Reshaping a minibinder against CGI-121

An arginine on one of the target's helices stands out at this site, a positive charge right beside a greasy patch of isoleucines. The target is the kinase binding protein CGI-121 from Thermoplasmata, and the binder is a helical miniprotein of 71 residues. Every structure and binding outcome here comes from computer models, and none has been measured.

Target sequence: MIHVFGANGRVKDMERLISKLSDISSDRKVVIQVMDADMVYSKNHVISAVHHAIRAFRNGTNSTRRLSMEIMLYAAGERQIGNAIRKMGIKEDSERLVFVFVSSLPDIGEASGRLDDNEARRIIADLGFELDDGVIYGNKETLRKFGISDMEIRTVSKDKYEDLILEKVAMVDIIK

Starting binder: MDAVEILRELLELFDKHRGNPKKQRLILKEAERVFDDFMREDPSDVSERERVEAEILIRKFYDYERKNLRR

This is the structural model for those sequences.
């Protein structure tokens, strides 16, 4: 089960937020990751990253020992965890966020718990953020911030811009 | 030495070299190496608290880099 949500709100204390997410994840056996909406093109961008990360864990080819970090790696199109956090991670001044919840995977213990849509929405609200999927809207600037060159962007029509990011996600395993 | 302890020491050294971006970039590169190696370790050898703390530490480096250093 994969839930992706956009949210508004200023991150006042990043250390406390990261700690709270870790506590919730451990208590509920649900994987939670949060990303800067500036670097997220679409819900499909995140869903693709989750599918790649789950596949890596199932095949034993995962680069990290936590599914939450593996999702970040693929979402960023990066091979090194630090670089993925630098690109996709929330920042002190972040105000537009993307949350992903992964649950109901009995073969992956950290994501073996159950979590429905309303529970996920409640967790975000209790953390002090306002749900708004409108923060997830990719455009050319999203591609540029993500690190896709103007030359690459010129090679495709606008309706294929998402594919440029999806390709970067897919290429993580190849670029090692 | 514990990777979290190493990251804390690197952050202290990083702060000491404010005004010297060349040295700060070298220290950050070392911190990234330590962090990446740590995150690849077997979970049975690493507590969740240690993982969270390491993540917090590396994000402090990146917050400073974004505001004060150019890549």
């Amino acid at each position: 089960m994969i839930h992706v949500f956009g949210a508004n709100g200023r991150v006042k204390d990043m250390e406390r937020l990261i700690s709270k997410l870790s506590d919730i994840s451990s208590d509920r056996k649900v994987v939670i990751q949060v990303m800067d909406a500036d670097m997220v093109y679409s819900k499909n961008h995140v869903i693709s990253a989750v599918h790649h990360a789950i596949r890596a864990f199932r095949n034993g080819t995962n680069s990290t020992r936590r599914l939450s970090m593996e999702i970040m790696l693929y979402a960023a199109g990066e091979r090194q965890i630090g670089n993925a956090i630098r690109k996709m991670g929330i920042k002190e001044d972040s105000e537009r966020l993307v949350f992903v919840f992964v649950s109901s995977l009995p073969d992956i213990g950290e994501a073996s718990g159950r979590l429905d849509d309303n529970e996920a929405r409640r967790i975000i609200a209790d953390l002090g953020f306002e749900l708004d999927d409108g923060v997830i809207y990719g455009n050319k600037e999203t591609l540029r911030k993500f690190g896709i060159s103007d030359m690459e962007i010129r090679t495709v029509s606008k309706d294929k811009y998402e594919d440029l990011i999806l390709e970067k996600v897919a290429m993580v395993d190849i670029i090692k | 030495m514990d990777a979290v302890e190493i990251l804390r020491e690197l952050l202290e050294l990083f702060d000491k070299h404010r005004g010297n971006p060349k040295k700060q970039r070298l220290i950050l590169k070392e911190a990234e190496r330590v962090f990446d190696d740590f995150m690849r370790e077997d979970p049975s050898d690493v507590s969740e608290r240690e993982r969270v703390e390491a993540e917090i530490l590396i994000r402090k480096f990146y917050d400073y880099e974004r505001k004060n250093l150019r890549r």

That arginine is R86. The binder faces the site with its second and third helices and the loop between them. Each variant is built on the incumbent, the best design so far, and compared with it.

Loop residue D42 only grazes the target's R65, so how would a binder carrying D42I fare? Likely on par with the incumbent. Isoleucine rests against the target's R65 and R66, but hydrogen bonds from binder D36 and R40 disappear, perhaps cancelling the gain. D42 stays.

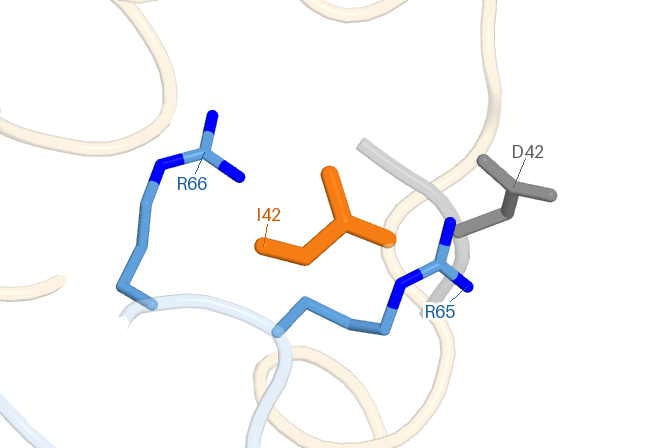
D42I beside target R65 and R66, with the old side chain gray, the new one orange and target residues blue. These views use one predicted model apiece and draw its polar contacts as dashes; the discussion ignores those that don't recur across predictions.

D36, on the second helix, touches target Q80 and hydrogen-bonds to the backbone of I81 and G82, while I58, on the third, brushes target I85. How would D36Y/I58Q change the interaction? It is predicted to weaken it, and the model finds no convincing placement. Tyrosine may be too bulky so near the target's backbone, though either change could be responsible.

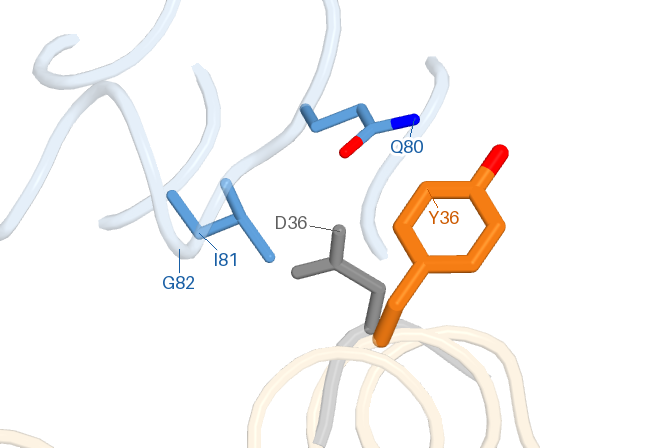
D36Y with target Q80, I81 and G82.

Y62, on the third helix, lies over target G82, I85 and R86 and hydrogen-bonds to the G82 backbone. How does D36A/Y62F look? Unremarkable, with predicted binding about the same. Alanine hardly reaches the target, while phenylalanine covers the same patch without the hydrogen bond, suggesting that the ring matters more than the hydroxyl. Neither is kept.

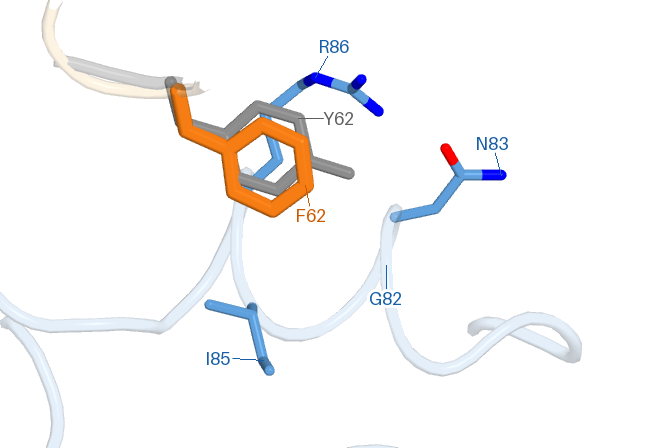
Y62F with target G82, N83, I85 and R86.

On the second helix, M39 leans on target I81 and R40 bonds to the backbone of target S63 and R79. Could M39R/R40D cost the binder some grip? Yes, the predicted grip loosens sharply, leaving no reliable pose. Putting a charge against isoleucine and reversing its neighbor's charge are both plausible causes.

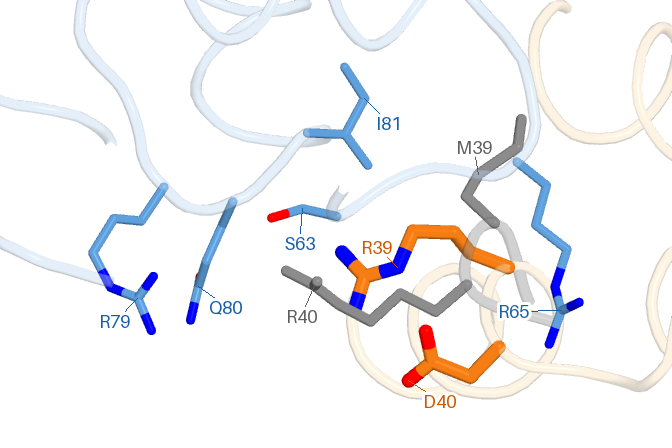
M39R/R40D near target S63, R65, R79, Q80 and I81.

What if the binder carried D36N alone, at the position facing target Q80, I81 and G82? It would likely do better, and it becomes the incumbent. Asparagine keeps the bond to G82 and adds one to Q80, although the I81 bond and R40's backbone bonds go. A small amide that both donates and accepts hydrogen bonds seems to suit this spot.

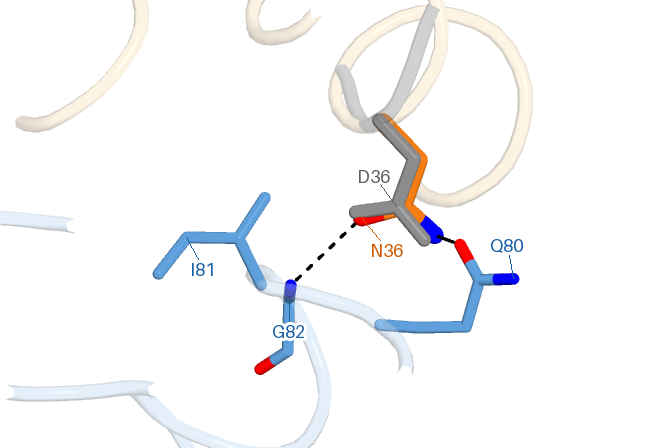
D36N with target Q80, I81 and G82.

Y62 touches target G82 and R86, and nearby E65 forms a salt bridge with R86. What would Y62P/E65R do? It is expected to weaken binding greatly, and no dependable pose emerges. Proline removes the ring and can distort the helix, while arginine would confront R86 with its own charge.

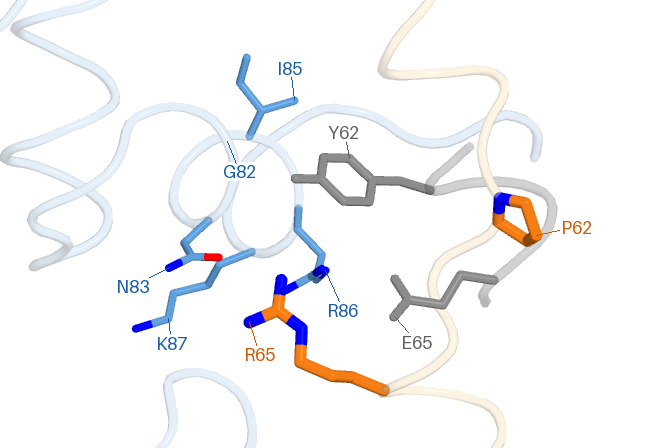
Y62P/E65R overlaid near target G82, N83, I85, R86 and K87.

R59, on the third helix, stretches across target M14, I18 and I85 and bonds to the I90 backbone. How does R59I look alongside Y62E, which replaces the ring over G82 and R86? Very poor: predicted binding falls steeply, and the model cannot settle the binder in place. Isoleucine lacks arginine's reach and polar tip, and glutamate is an unlikely substitute for a ring, but their effects cannot be separated.

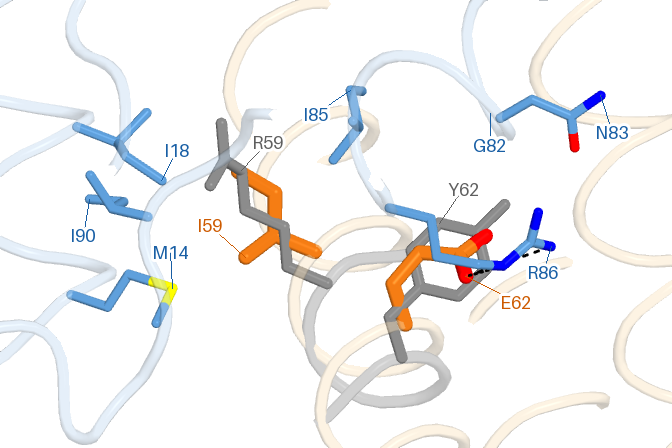
R59I/Y62E with target M14, I18, G82, I85, R86 and I90.

R51, early in the third helix, presses against the target's R66, another positive charge. Could R51L loosen the grip? No, the modelled grip tightens, and the change is kept. Leucine preserves the contact, presumably without the repulsion, and the backbone bonding to target R65 shifts from binder R40 to F38 and E41.

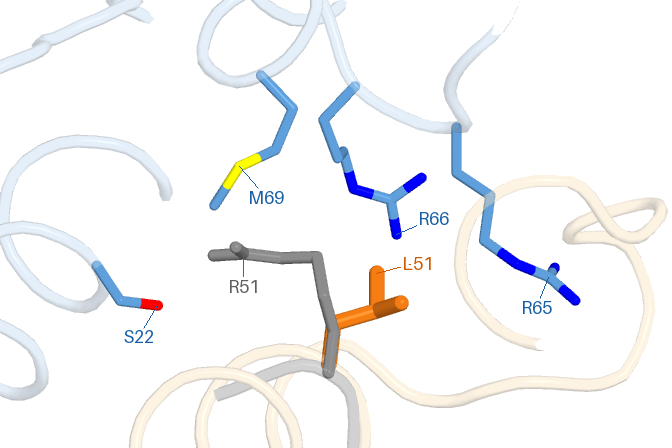
R51L with target S22, R65, R66 and M69.

E32, on the second helix, pairs with target R86, while E41 in the loop holds target R65 by a salt bridge and a backbone bond. How would E32Q/E41D fare? Likely level with the incumbent, which stays. Glutamine hydrogen-bonds to target N83 and R86, perhaps standing in for the lost charge, while the shorter aspartate scarcely meets R65.

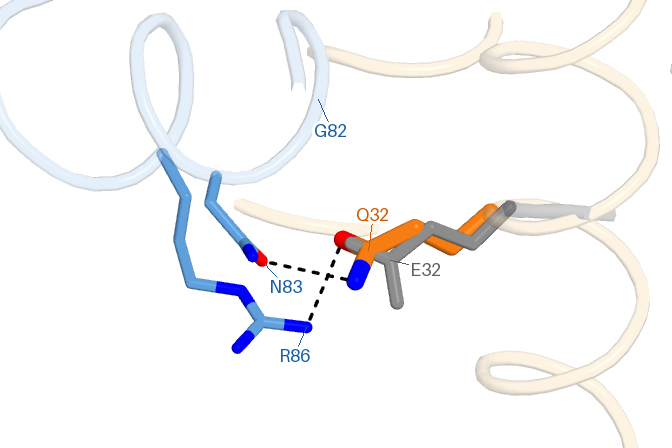
E32Q with target G82, N83 and R86.

Like E32 with R86, the third helix's E48 forms a salt bridge, with target R66. How would E32D/E48D affect the interaction? It is predicted to strengthen it, and both changes carry forward. The bridges survive, binder N36 gains a bond to the target's I81 backbone, and Y62 loses its bond to G82. Shorter acids may let the binder seat better, though neither can claim the credit alone.

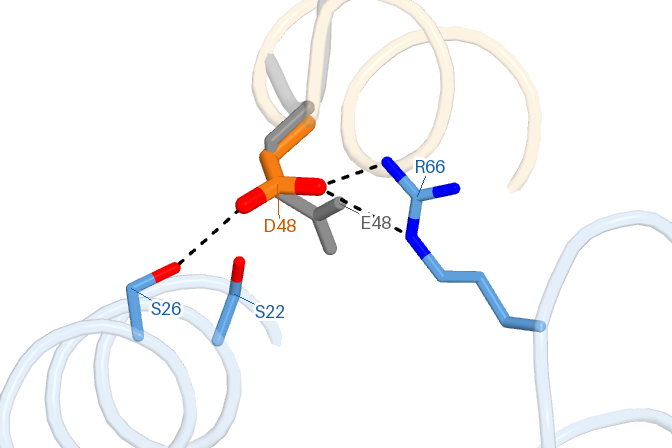
E48D with target S22, S26 and R66.

How does the same shortening look at E65, the other acid paired with target R86? Poor: E65D lowers predicted binding and is dropped. Aspartate makes no lasting contact, so this position apparently needs glutamate's length.

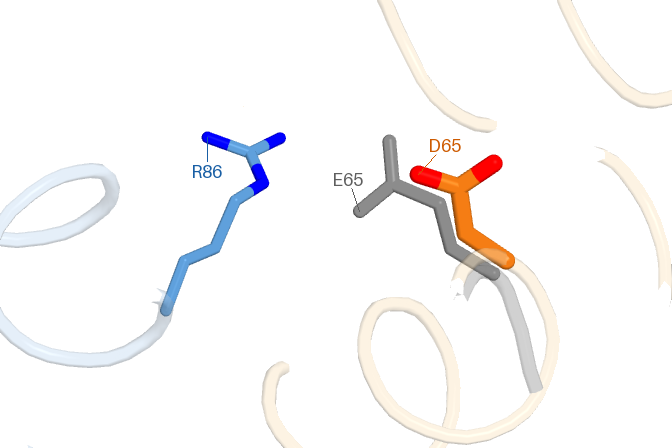
E65D with target R86.

D42 now has a backbone bond with target R65, and V52, on the third helix, skims target I18, S19 and S22. Could D42P/V52T cost some grip? No, the computed grip tightens, giving a new incumbent. Proline keeps its bond and nestles against R65, while threonine hydrogen-bonds to target S22 and R66. A stiffer loop and a well-placed hydroxyl may both help, despite the loss of binder E41's salt bridge.

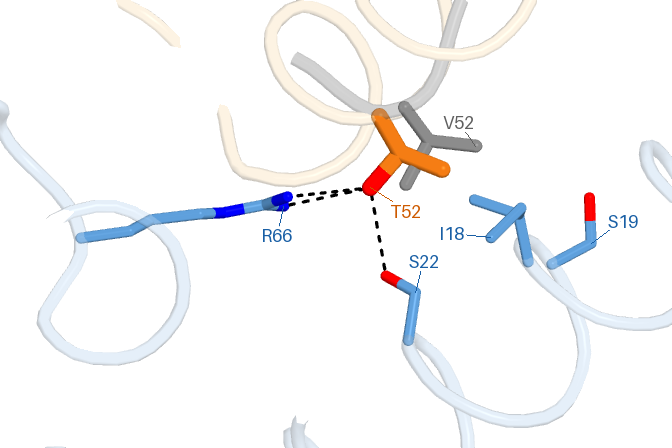
V52T with target I18, S19, S22 and R66.

E55, midway along the third helix, lies against target I18 and M69. How would a binder with E55V do? Probably about as well, so E55 remains. Valine keeps only M69, and binder D48 and T52 lose hydrogen bonds to target R66. A greasier side chain seems to offer no net gain.

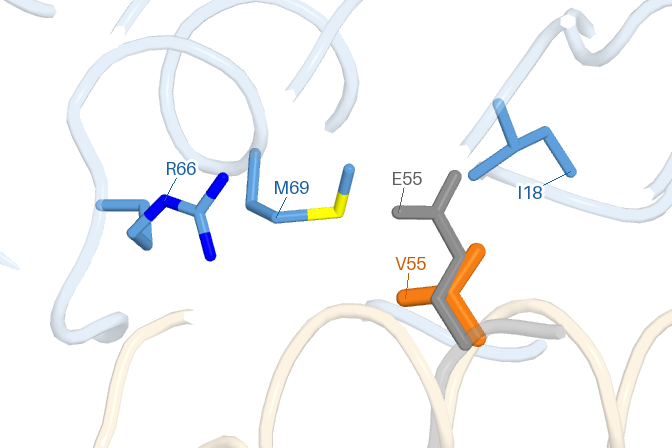
E55V with target I18, R66 and M69.

Neither L13, on the first helix, nor the terminal R71 has a persistent contact with the target. What would L13E/R71Q do? It is predicted to strengthen binding, and both are kept. The new residues make no lasting contacts either, though binder P43 gains a backbone bond with target R65. The contacts do not really explain this result; a more negative binder may simply suit an arginine-rich site.

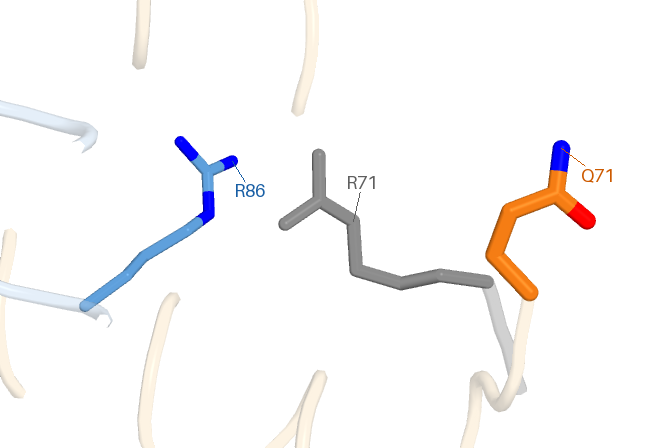
R71Q with target R86.

R40 now just brushes target S63, and E55 still meets I18 and M69. How does R40T/E55F look? Poor, with predicted binding reduced. Threonine stays marginal, while phenylalanine reaches target I85 as well. Backbone bonds to target R65 return, but binder F35, N36 and P42 lose packing, so the ring may be nudging the binder out of place. The pair is dropped.

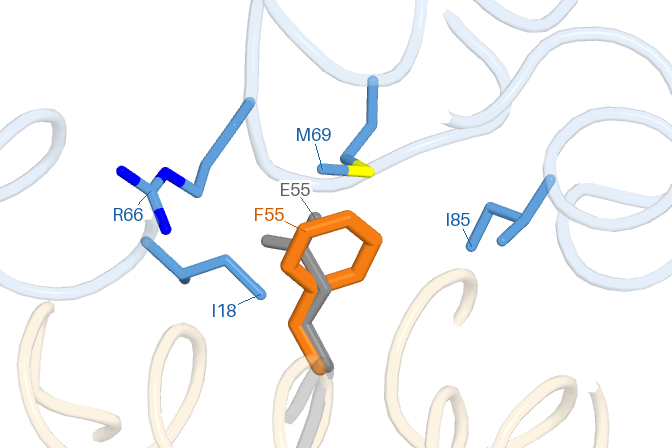
E55F with target I18, R66, M69 and I85.

In the loop, S44 grazes target R65 and S47 has no regular partner. Could S44P/S47T loosen the grip? No, it is expected to stay about as before. Both positions remain peripheral, and binder P43 loses its backbone bond with R65. The serines stay.

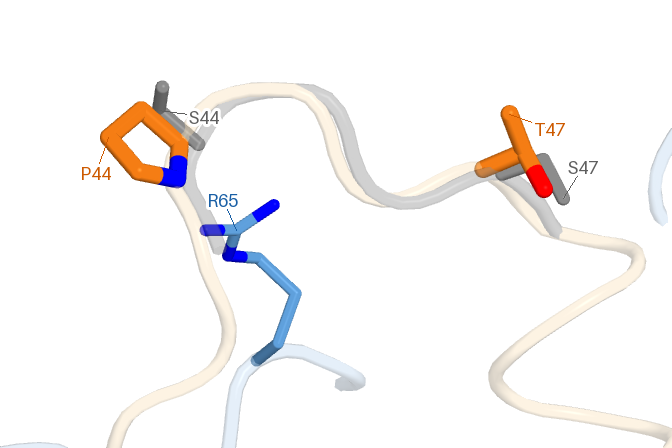
S44P/S47T near target R65.

P42 sits against target R65, so how would P42W fare? Likely worse than the incumbent. Tryptophan only skims target N62 and R65, and binder M39 loses touch with target M69. The large ring seems to fit this loop less well than compact proline.

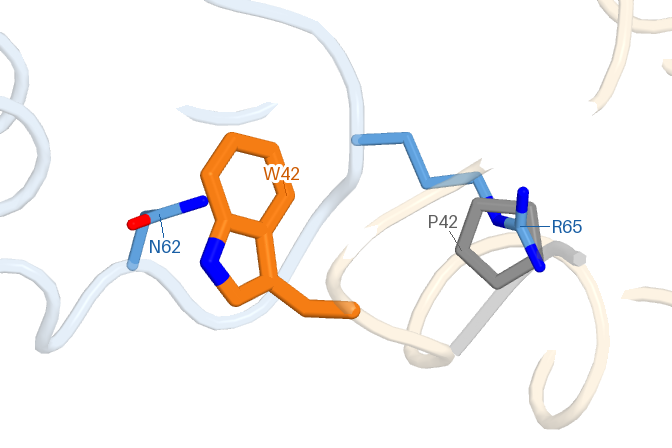
P42W with target N62 and R65, the earlier binder overlaid on the new pose.

The best design carries L13E/E32D/N36 in place of D36, together with D42P/E48D/R51L/V52T/R71Q. It is predicted to bind far better than the starting binder, with a confidently modelled interface.

Final binder: MDAVEILRELLEEFDKHRGNPKKQRLILKEADRVFNDFMREPPSDVSDRELTEAEILIRKFYDYERKNLRQ

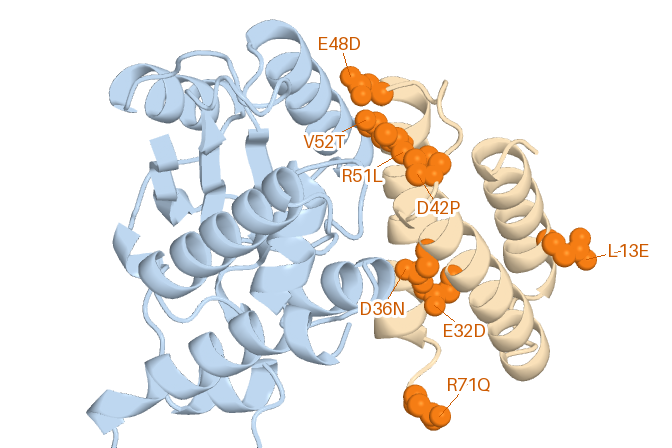
The final complex, with the target pale blue, the binder pale orange and side chains that differ from the start as orange spheres.

The predictions favor a greasy center ringed by polar contacts. Binder F35, M39, I56, the long arm of R59 and an aromatic ring at 62 cover the patch around target I18, M69, I81 and I85, although F35 and I56 were never varied. Position 36 does best with a small amide beside target Q80 to G82.

Around the edge, the models favor aspartate at 32 and the longer glutamate at 65 for target R86. Target R66 suits aspartate at 48, leucine at 51 and threonine at 52, which also reaches S22, while proline at 42 fits against target R65. They argue against positive charges facing these arginines, a shorter acid at 65 and tryptophan at 42. Judging from paired changes only, they also discourage bulky rings at 36 or 55, a charge at 39, and giving up R59 or the ring at 62.